Review of an antibody Fv against Bacillus alkaline phosphatase

The starting design was an antibody Fv lying across a helix, loops and strands of Bacillus alkaline phosphatase, or possibly one domain of it.

Target: MANLIRKLRHPKEPQNLSFTATSDSISVKWDAVEGATSYNVYRGADKRLDKNVTDTSYVATGMNPDTKLTINVTAVNEAGESPMSEIVTQTEPASTGE

Starting design: VH: QVQLQESGPGLVKPSETLSLTCTVSGFSDSKGAVHWVRQAPGKGLEWLGVINTEGYTIYNTPFTSRLTISVDTSKNQFSLKLSSVTAADTAVYYCAREDPTSGYHWGQGTLVTVSS VL: EIVLTQSPDFQSVTPKEKVTITCRASQSVSAYLHWYQQKPDQSPKLLIKHVSTLLSGIPSRFSGSGSGTDFTLTINSLEAEDAATYYCQQTYEFPYTFGQGTKLEIK

Predicted structure:
Amino acid sequence: MANLIRKLRHPKEPQNLSFTATSDSISVKWDAVEGATSYNVYRGADKRLDKNVTDTSYVATGMNPDTKLTINVTAVNEAGESPMSEIVTQTEPASTGE
Amino acid sequence: QVQLQESGPGLVKPSETLSLTCTVSGFSDSKGAVHWVRQAPGKGLEWLGVINTEGYTIYNTPFTSRLTISVDTSKNQFSLKLSSVTAADTAVYYCAREDPTSGYHWGQGTLVTVSS
Amino acid sequence: EIVLTQSPDFQSVTPKEKVTITCRASQSVSAYLHWYQQKPDQSPKLLIKHVSTLLSGIPSRFSGSGSGTDFTLTINSLEAEDAATYYCQQTYEFPYTFGQGTKLEIK
Repeated sequence: MANLIRKLRHPKEPQNLSFTATSDSISVKWDAVEGATSYNVYRGADKRLDKNVTDTSYVATGMNPDTKLTINVTAVNEAGESPMSEIVTQTEPASTGE
Repeated sequence: QVQLQESGPGLVKPSETLSLTCTVSGFSDSKGAVHWVRQAPGKGLEWLGVINTEGYTIYNTPFTSRLTISVDTSKNQFSLKLSSVTAADTAVYYCAREDPTSGYHWGQGTLVTVSS
Repeated sequence: EIVLTQSPDFQSVTPKEKVTITCRASQSVSAYLHWYQQKPDQSPKLLIKHVSTLLSGIPSRFSGSGSGTDFTLTINSLEAEDAATYYCQQTYEFPYTFGQGTKLEIK
């Protein structure tokens, strides 16, 4: 009964978002959400849908150094999409001195 | 393009069974749950129930004895049957589904009138 | 079941003014509160999901706020095309429920 009801409820939002960065990339990770079949990743302050992934991670590459990027992640199952979980990321400064 | 289309008879006699079909097309993922919602003329929206592609259902409490929602996955069709109808069941009936890539979609609705 | 009460039931508004519609839930719905627009003889159209997330293609004059039990839909500069009935919906627990609706007119 509880398992059947879970298949009909929207999933919970992802938890424990964290990131790592280089000067031109960021990598975001989160905890798996029970019952989720995938995750939507929204990019930027205007929250554009960038990617649907089945893993609990996302990588953005080709970024400028010392640059902020807002990431929102939702969990998805056949009942729908969770609320967003947000993290603000930032690439590292350029590794070469000026 | 994602589409949902309700179909069925527009007129049903009191005490008979209202029977509707929702045909779903254009999804990249065929696993979304389908909801049924109705709206009596001039009134608000009333959620009737939900079914997933495995056939699991939840019905709104007033309808548990009269409502059957079912799915035929080979045809991408979802069905609603409401037994023992009265004039109070006159409404526009909608089906709706959330698609993770293209958003939330409602059918155009179909008016069902219960009249002698 | 969770009852959603909207206010006001009806409002007549001059174009370009700010409009605020409220939705109060009988118990917390967390962030599972959504806003729909419905024009005459049309199906409902989702404007905002999960309190504040604006759907693609919806004008930026629409915004949503709130949490728990008290939620607000705001239209910052009303346009004639915004004349419609607006509904809040909760999807926190079954049965899903809608507010009774708020009708906006321009004239």

All structures and binding outcomes here were computed, not measured. Numbering is sequential along each chain.

Heavy-chain V50, N52 and I58 and light-chain F94 surrounded the target's helical L8, and heavy-chain E54 paired with target K7. Heavy-chain E98 and light-chain Y32, K49 and H50 met the target loops around H10 and G80 to P83. Each design was built on the best so far, called the parent sequence.

Design 1. Heavy-chain V50->W + heavy-chain Y56->G + light-chain Y92->L was predicted to bind worse. In CDR-H2, V50 had touched target L8, and Y56 target L4 and K7. No reliable pose emerged, but tryptophan may have crowded the helix while glycine withdrew support.

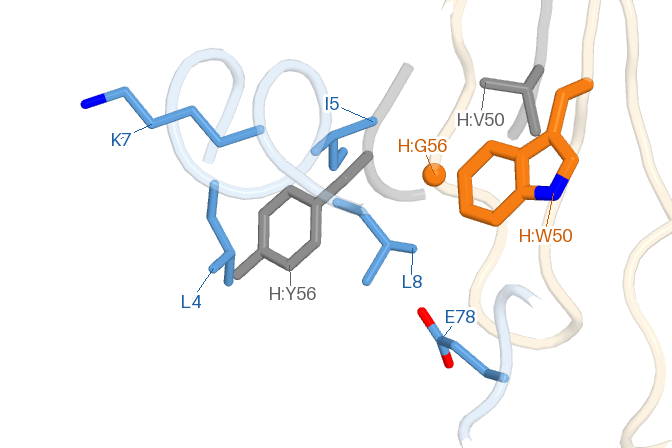
Heavy-chain V50->W + Y56->G near target L4, K7 and L8, with old side chains gray, new ones orange and target residues blue. Here and below, any dashes link polar atoms that lie close in one sampled model; the description keeps to bonds found in a majority of the models.

Design 2. Heavy-chain N52->T + light-chain F94->E left predicted binding about the same, so the parent sequence stayed. Threonine touched target L8 and E78, and glutamate hydrogen-bonded to the L8 backbone. Losing the salt bridge between heavy-chain E54 and target K7 may have offset the new contacts.

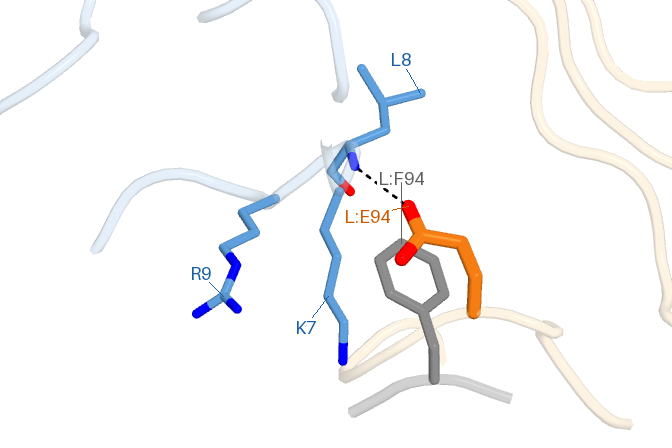
Light-chain F94->E beside target K7, L8 and R9.

Design 3. For heavy-chain G32->N + light-chain Y32->I, the predicted effect was negative. The CDR-L1 tyrosine had rested against target H10 and P83 and hydrogen-bonded to the P11 backbone. Isoleucine lacks both ring and hydroxyl, a plausible cost, though its placement was uncertain.

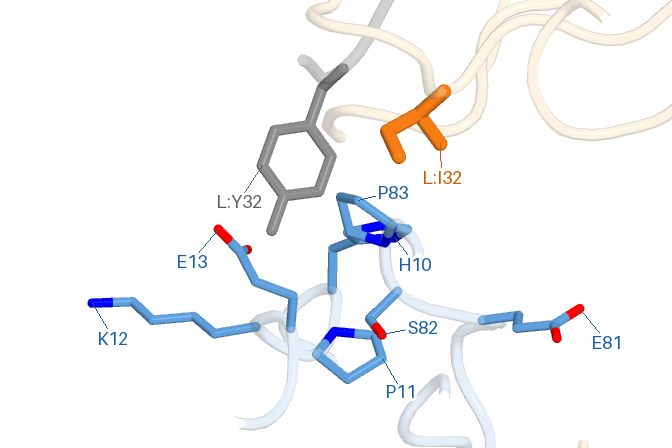
Light-chain Y32->I among target H10, P11 and P83.

Design 4. Heavy-chain Y56->D + P100->L had a roughly neutral predicted effect and was not kept. Aspartate formed a salt bridge with target K7, while heavy-chain V50 lost target L8. In CDR-H3, leucine preserved proline's contact with target V76 and its backbone hydrogen bond to target N40.

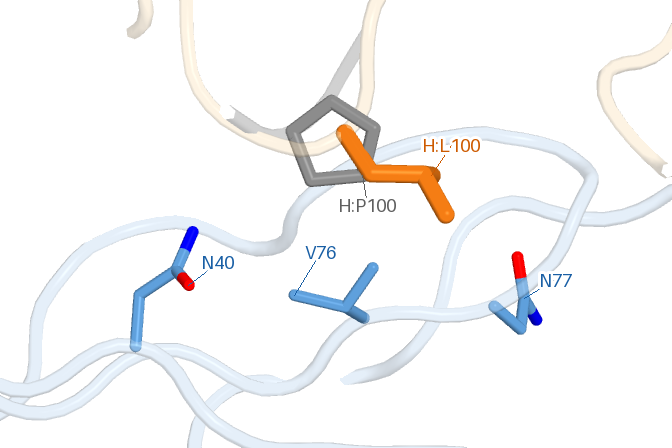
Heavy-chain P100->L near target N40 and V76.

Design 5. Heavy-chain N52->D + P100->T was predicted to destabilize the complex. The original residues had lain against target L8 and V76, respectively. More polar side chains may suit those hydrophobic neighbours poorly, but there was no dependable pose to check.

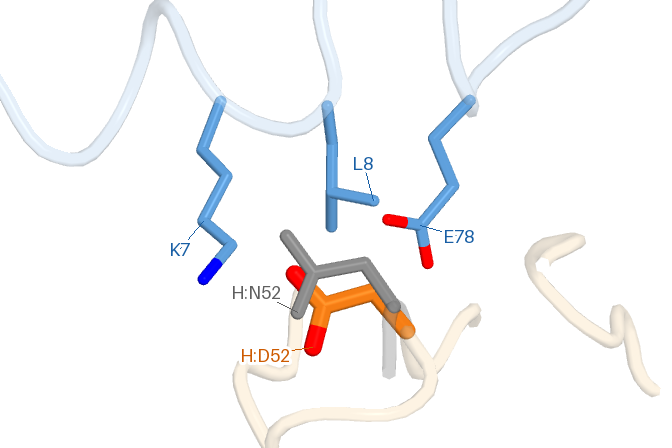
Heavy-chain N52->D near target K7, L8 and E78.

Design 6. Light-chain H50->Q + T91->Y + F94->G was expected to be a weaker binder. The swaps altered contacts with three target patches: E81 to P83, H10, and L8 with R9. Removing two rings may have cost packing, although the new arrangement was unresolved.

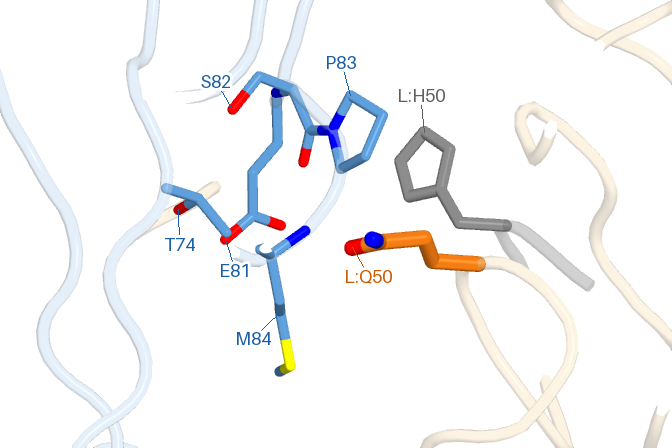
Light-chain H50->Q beside target E81, S82 and P83.

Design 7. Heavy-chain N52->Y + I58->L was predicted to bind far worse. Both CDR-H2 positions had bordered target L8. The variant could not be placed confidently; perhaps that cluster had little room for a ring or different branching.

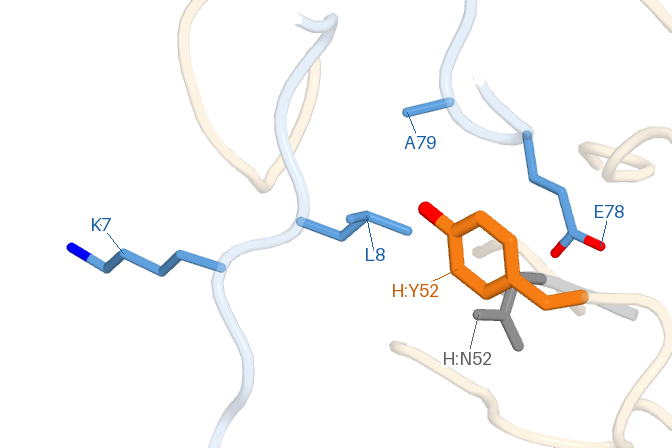
Heavy-chain N52->Y near target L8, E78 and A79.

Design 8. Heavy-chain E98->Q + light-chain F94->Y was predicted to bind better and became the parent sequence. Glutamine lost a hydrogen bond to target H10 but kept one to the target E81 backbone, and probably relieved repulsion from that acidic residue. The CDR-L3 tyrosine still leaned on target L8 and added a hydrogen bond to its backbone. Either swap could account for the gain.

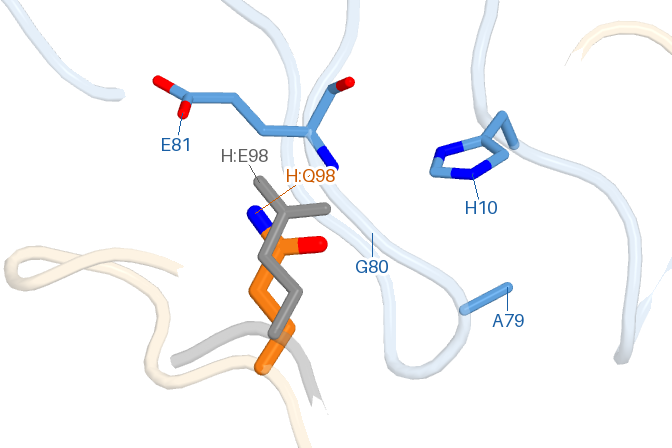
Heavy-chain E98->Q among target H10, G80 and E81.

Design 9. The predicted effect of heavy-chain E54->R + light-chain H50->W was strongly negative. Arginine reversed a charge that had paired with target K7, and tryptophan may have been too large for histidine's place along target E81 to P83. Both explanations lacked a reliable pose.

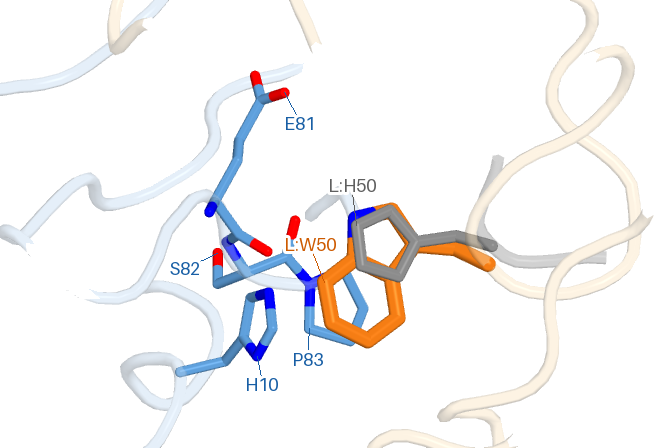
Light-chain H50->W near target E81, S82 and P83.

Design 10. Heavy-chain K31->S + heavy-chain Y56->D + light-chain T91->V was predicted to bind worse. Aspartate gained a salt bridge with target K7, but valine, while still touching target H10, lacked threonine's hydrogen bond to it. That loss may have mattered more.

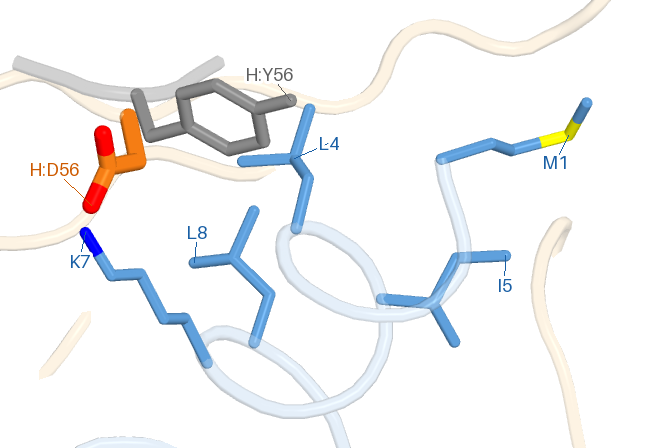
Heavy-chain Y56->D beside target L4, I5, K7 and L8.

Design 11. Heavy-chain Q98->F + light-chain T53->F was predicted to stabilize the complex, and both swaps were carried forward. The CDR-H3 phenylalanine gave up a hydrogen bond and lay against target G80 and E81, where glycine leaves the backbone accessible to a flat ring. In CDR-L2, threonine had only grazed target M84, whereas phenylalanine reached target Y42, K47 and M84. Broader packing at either site probably helped.

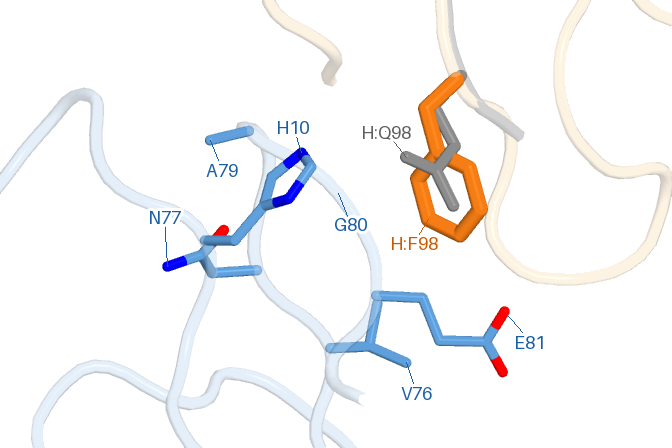
Heavy-chain Q98->F near target V76, G80 and E81.

Design 12. Heavy-chain F98->D + light-chain Y94->I was expected to be a much weaker binder. Aspartate hydrogen-bonded to target H10 but lost the ring's contact with target E81 and returned negative charge to its vicinity. Isoleucine dropped the hydrogen bond to the target L8 backbone. Both could have contributed.

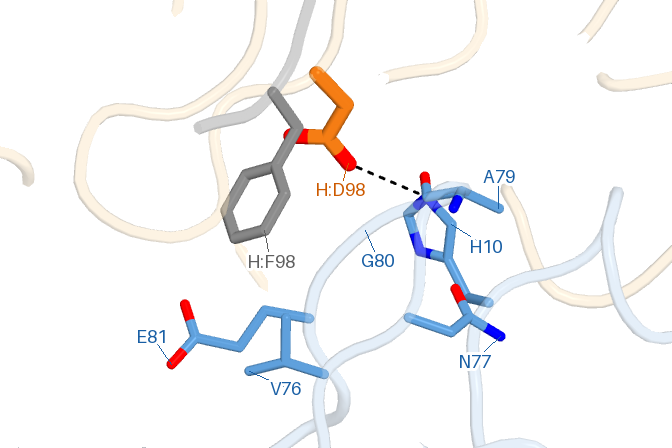
Heavy-chain F98->D among target H10, G80 and E81.

Design 13. Heavy-chain N52->E + T53->M was predicted to destabilize the complex greatly. N52 had touched target L8 and E78, so glutamate there might have met both a hydrophobic surface and a like charge. Modelling settled on no clear pose.

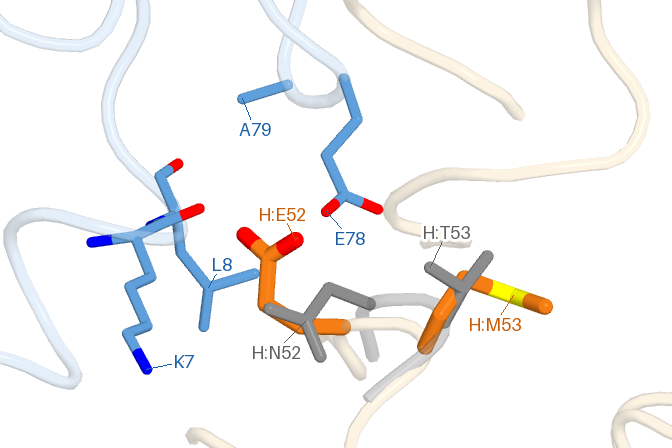
Heavy-chain N52->E + T53->M, laid onto the parent sequence's pose, near target L8 and E78.

Design 14. Heavy-chain Y56->D + light-chain F53->I + light-chain T91->Q had a positive predicted effect and became the parent sequence. Aspartate touched target L4 and L8, isoleucine retained target K47 and M84, and glutamine's backbone hydrogen-bonded to target H10. Hydrogen bonding to target P11 and the salt bridge to target K7 were lost, so the contacts did not clearly explain the gain. The same aspartate had appeared in designs 4 and 10 without a net benefit.

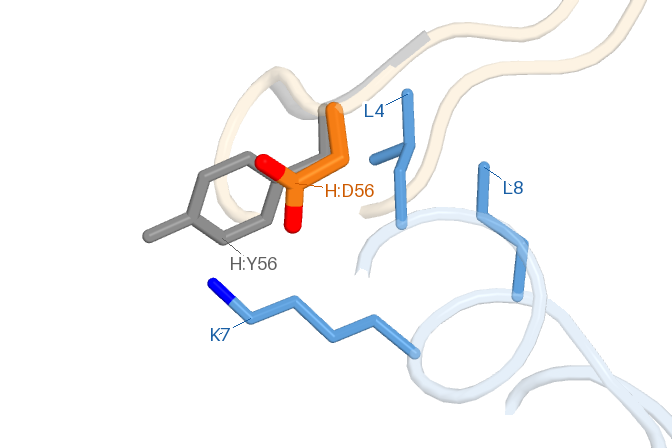
Heavy-chain Y56->D near target L4, K7 and L8.

Design 15. With heavy-chain K31->Y + F98->L, the Fv was predicted to bind worse. In the parent sequence, F98 spanned target V76, E78, G80 and E81; leucine reached only G80. The CDR-H1 tyrosine also made less contact with target E78 than lysine had. Thinner coverage of this loop was the likely cost.

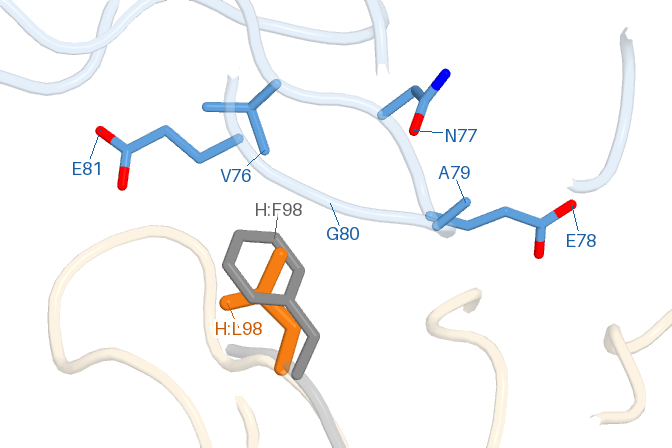
Heavy-chain F98->L among target V76, E78, G80 and E81.

Design 16. Heavy-chain F98->P + P100->I had a negative predicted effect. Isoleucine preserved the contacts with target N40 and V76, while the new proline touched only target G80. This again suggested that the ring mattered.

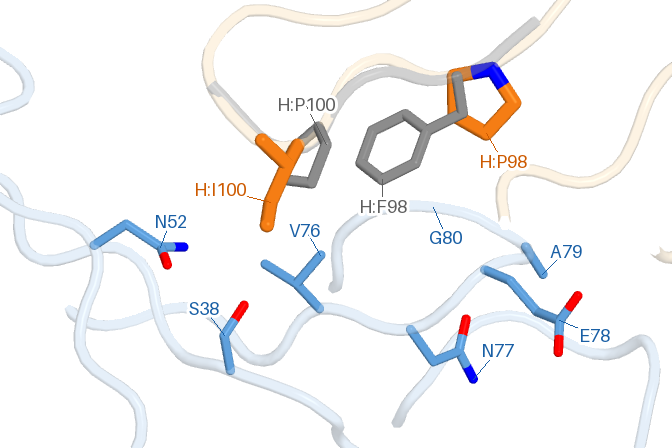
Heavy-chain F98->P + P100->I near target V76, E78 and G80.

Design 17. Heavy-chain V50->E + heavy-chain T53->V + light-chain Y96->F was predicted to bind far worse. Glutamate put a charge against target L8, valine removed a hydrogen bond to target E78, and phenylalanine lost a marginal contact with target H10. The two heavy-chain swaps seemed the likelier causes.

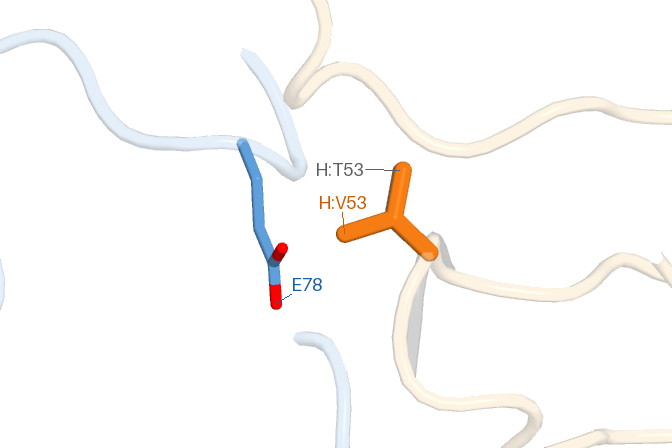
Heavy-chain T53->V beside target E78.

Design 14 was the best overall and was expected to be a far stronger binder than the start, with moderate confidence in its modelled interface. It carried heavy-chain Y56->D + E98->F and light-chain T53->I + T91->Q + F94->Y.

Final design: VH: QVQLQESGPGLVKPSETLSLTCTVSGFSDSKGAVHWVRQAPGKGLEWLGVINTEGDTIYNTPFTSRLTISVDTSKNQFSLKLSSVTAADTAVYYCARFDPTSGYHWGQGTLVTVSS VL: EIVLTQSPDFQSVTPKEKVTITCRASQSVSAYLHWYQQKPDQSPKLLIKHVSILLSGIPSRFSGSGSGTDFTLTINSLEAEDAATYYCQQQYEYPYTFGQGTKLEIK

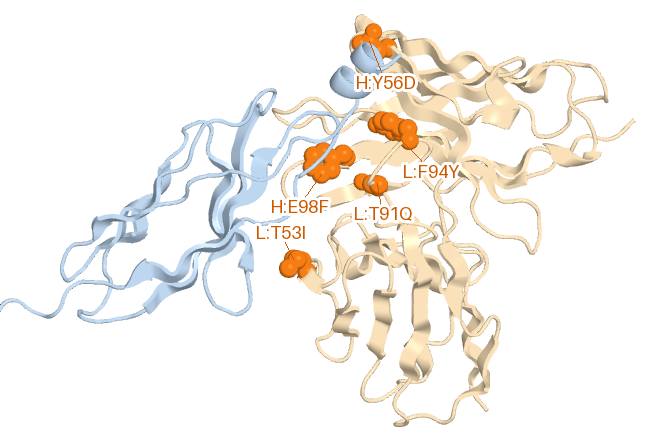
The whole final complex, with the target pale blue, the binder pale orange and side chains that differ from the start as orange spheres.

No swap was tested alone, so preferences at single positions remain inferences. Along the target's V76 to M84 stretch, the predictions favored an aromatic ring at heavy-chain 98, a hydrogen-bonding threonine at heavy-chain 53 and a hydrophobic side chain at light-chain 53. Light-chain K49 and H50 held target E81 through a salt bridge and a hydrogen bond. Heavy-chain 100 used its backbone to reach target N40, a bond that proline, leucine and isoleucine all preserved.

Around target L8, the predictions favored compact, uncharged residues at heavy-chain 50, 52 and 58, with a tyrosine at light-chain 94 offering both packing and a hydrogen bond. Near target H10, they favored keeping light-chain Y32 and a polar residue at light-chain 91. They disfavored designs with acidic or bulky residues at heavy-chain 50 or 52, an acid or a smaller replacement for the ring at heavy-chain 98, arginine at heavy-chain 54, or the loss of light-chain H50.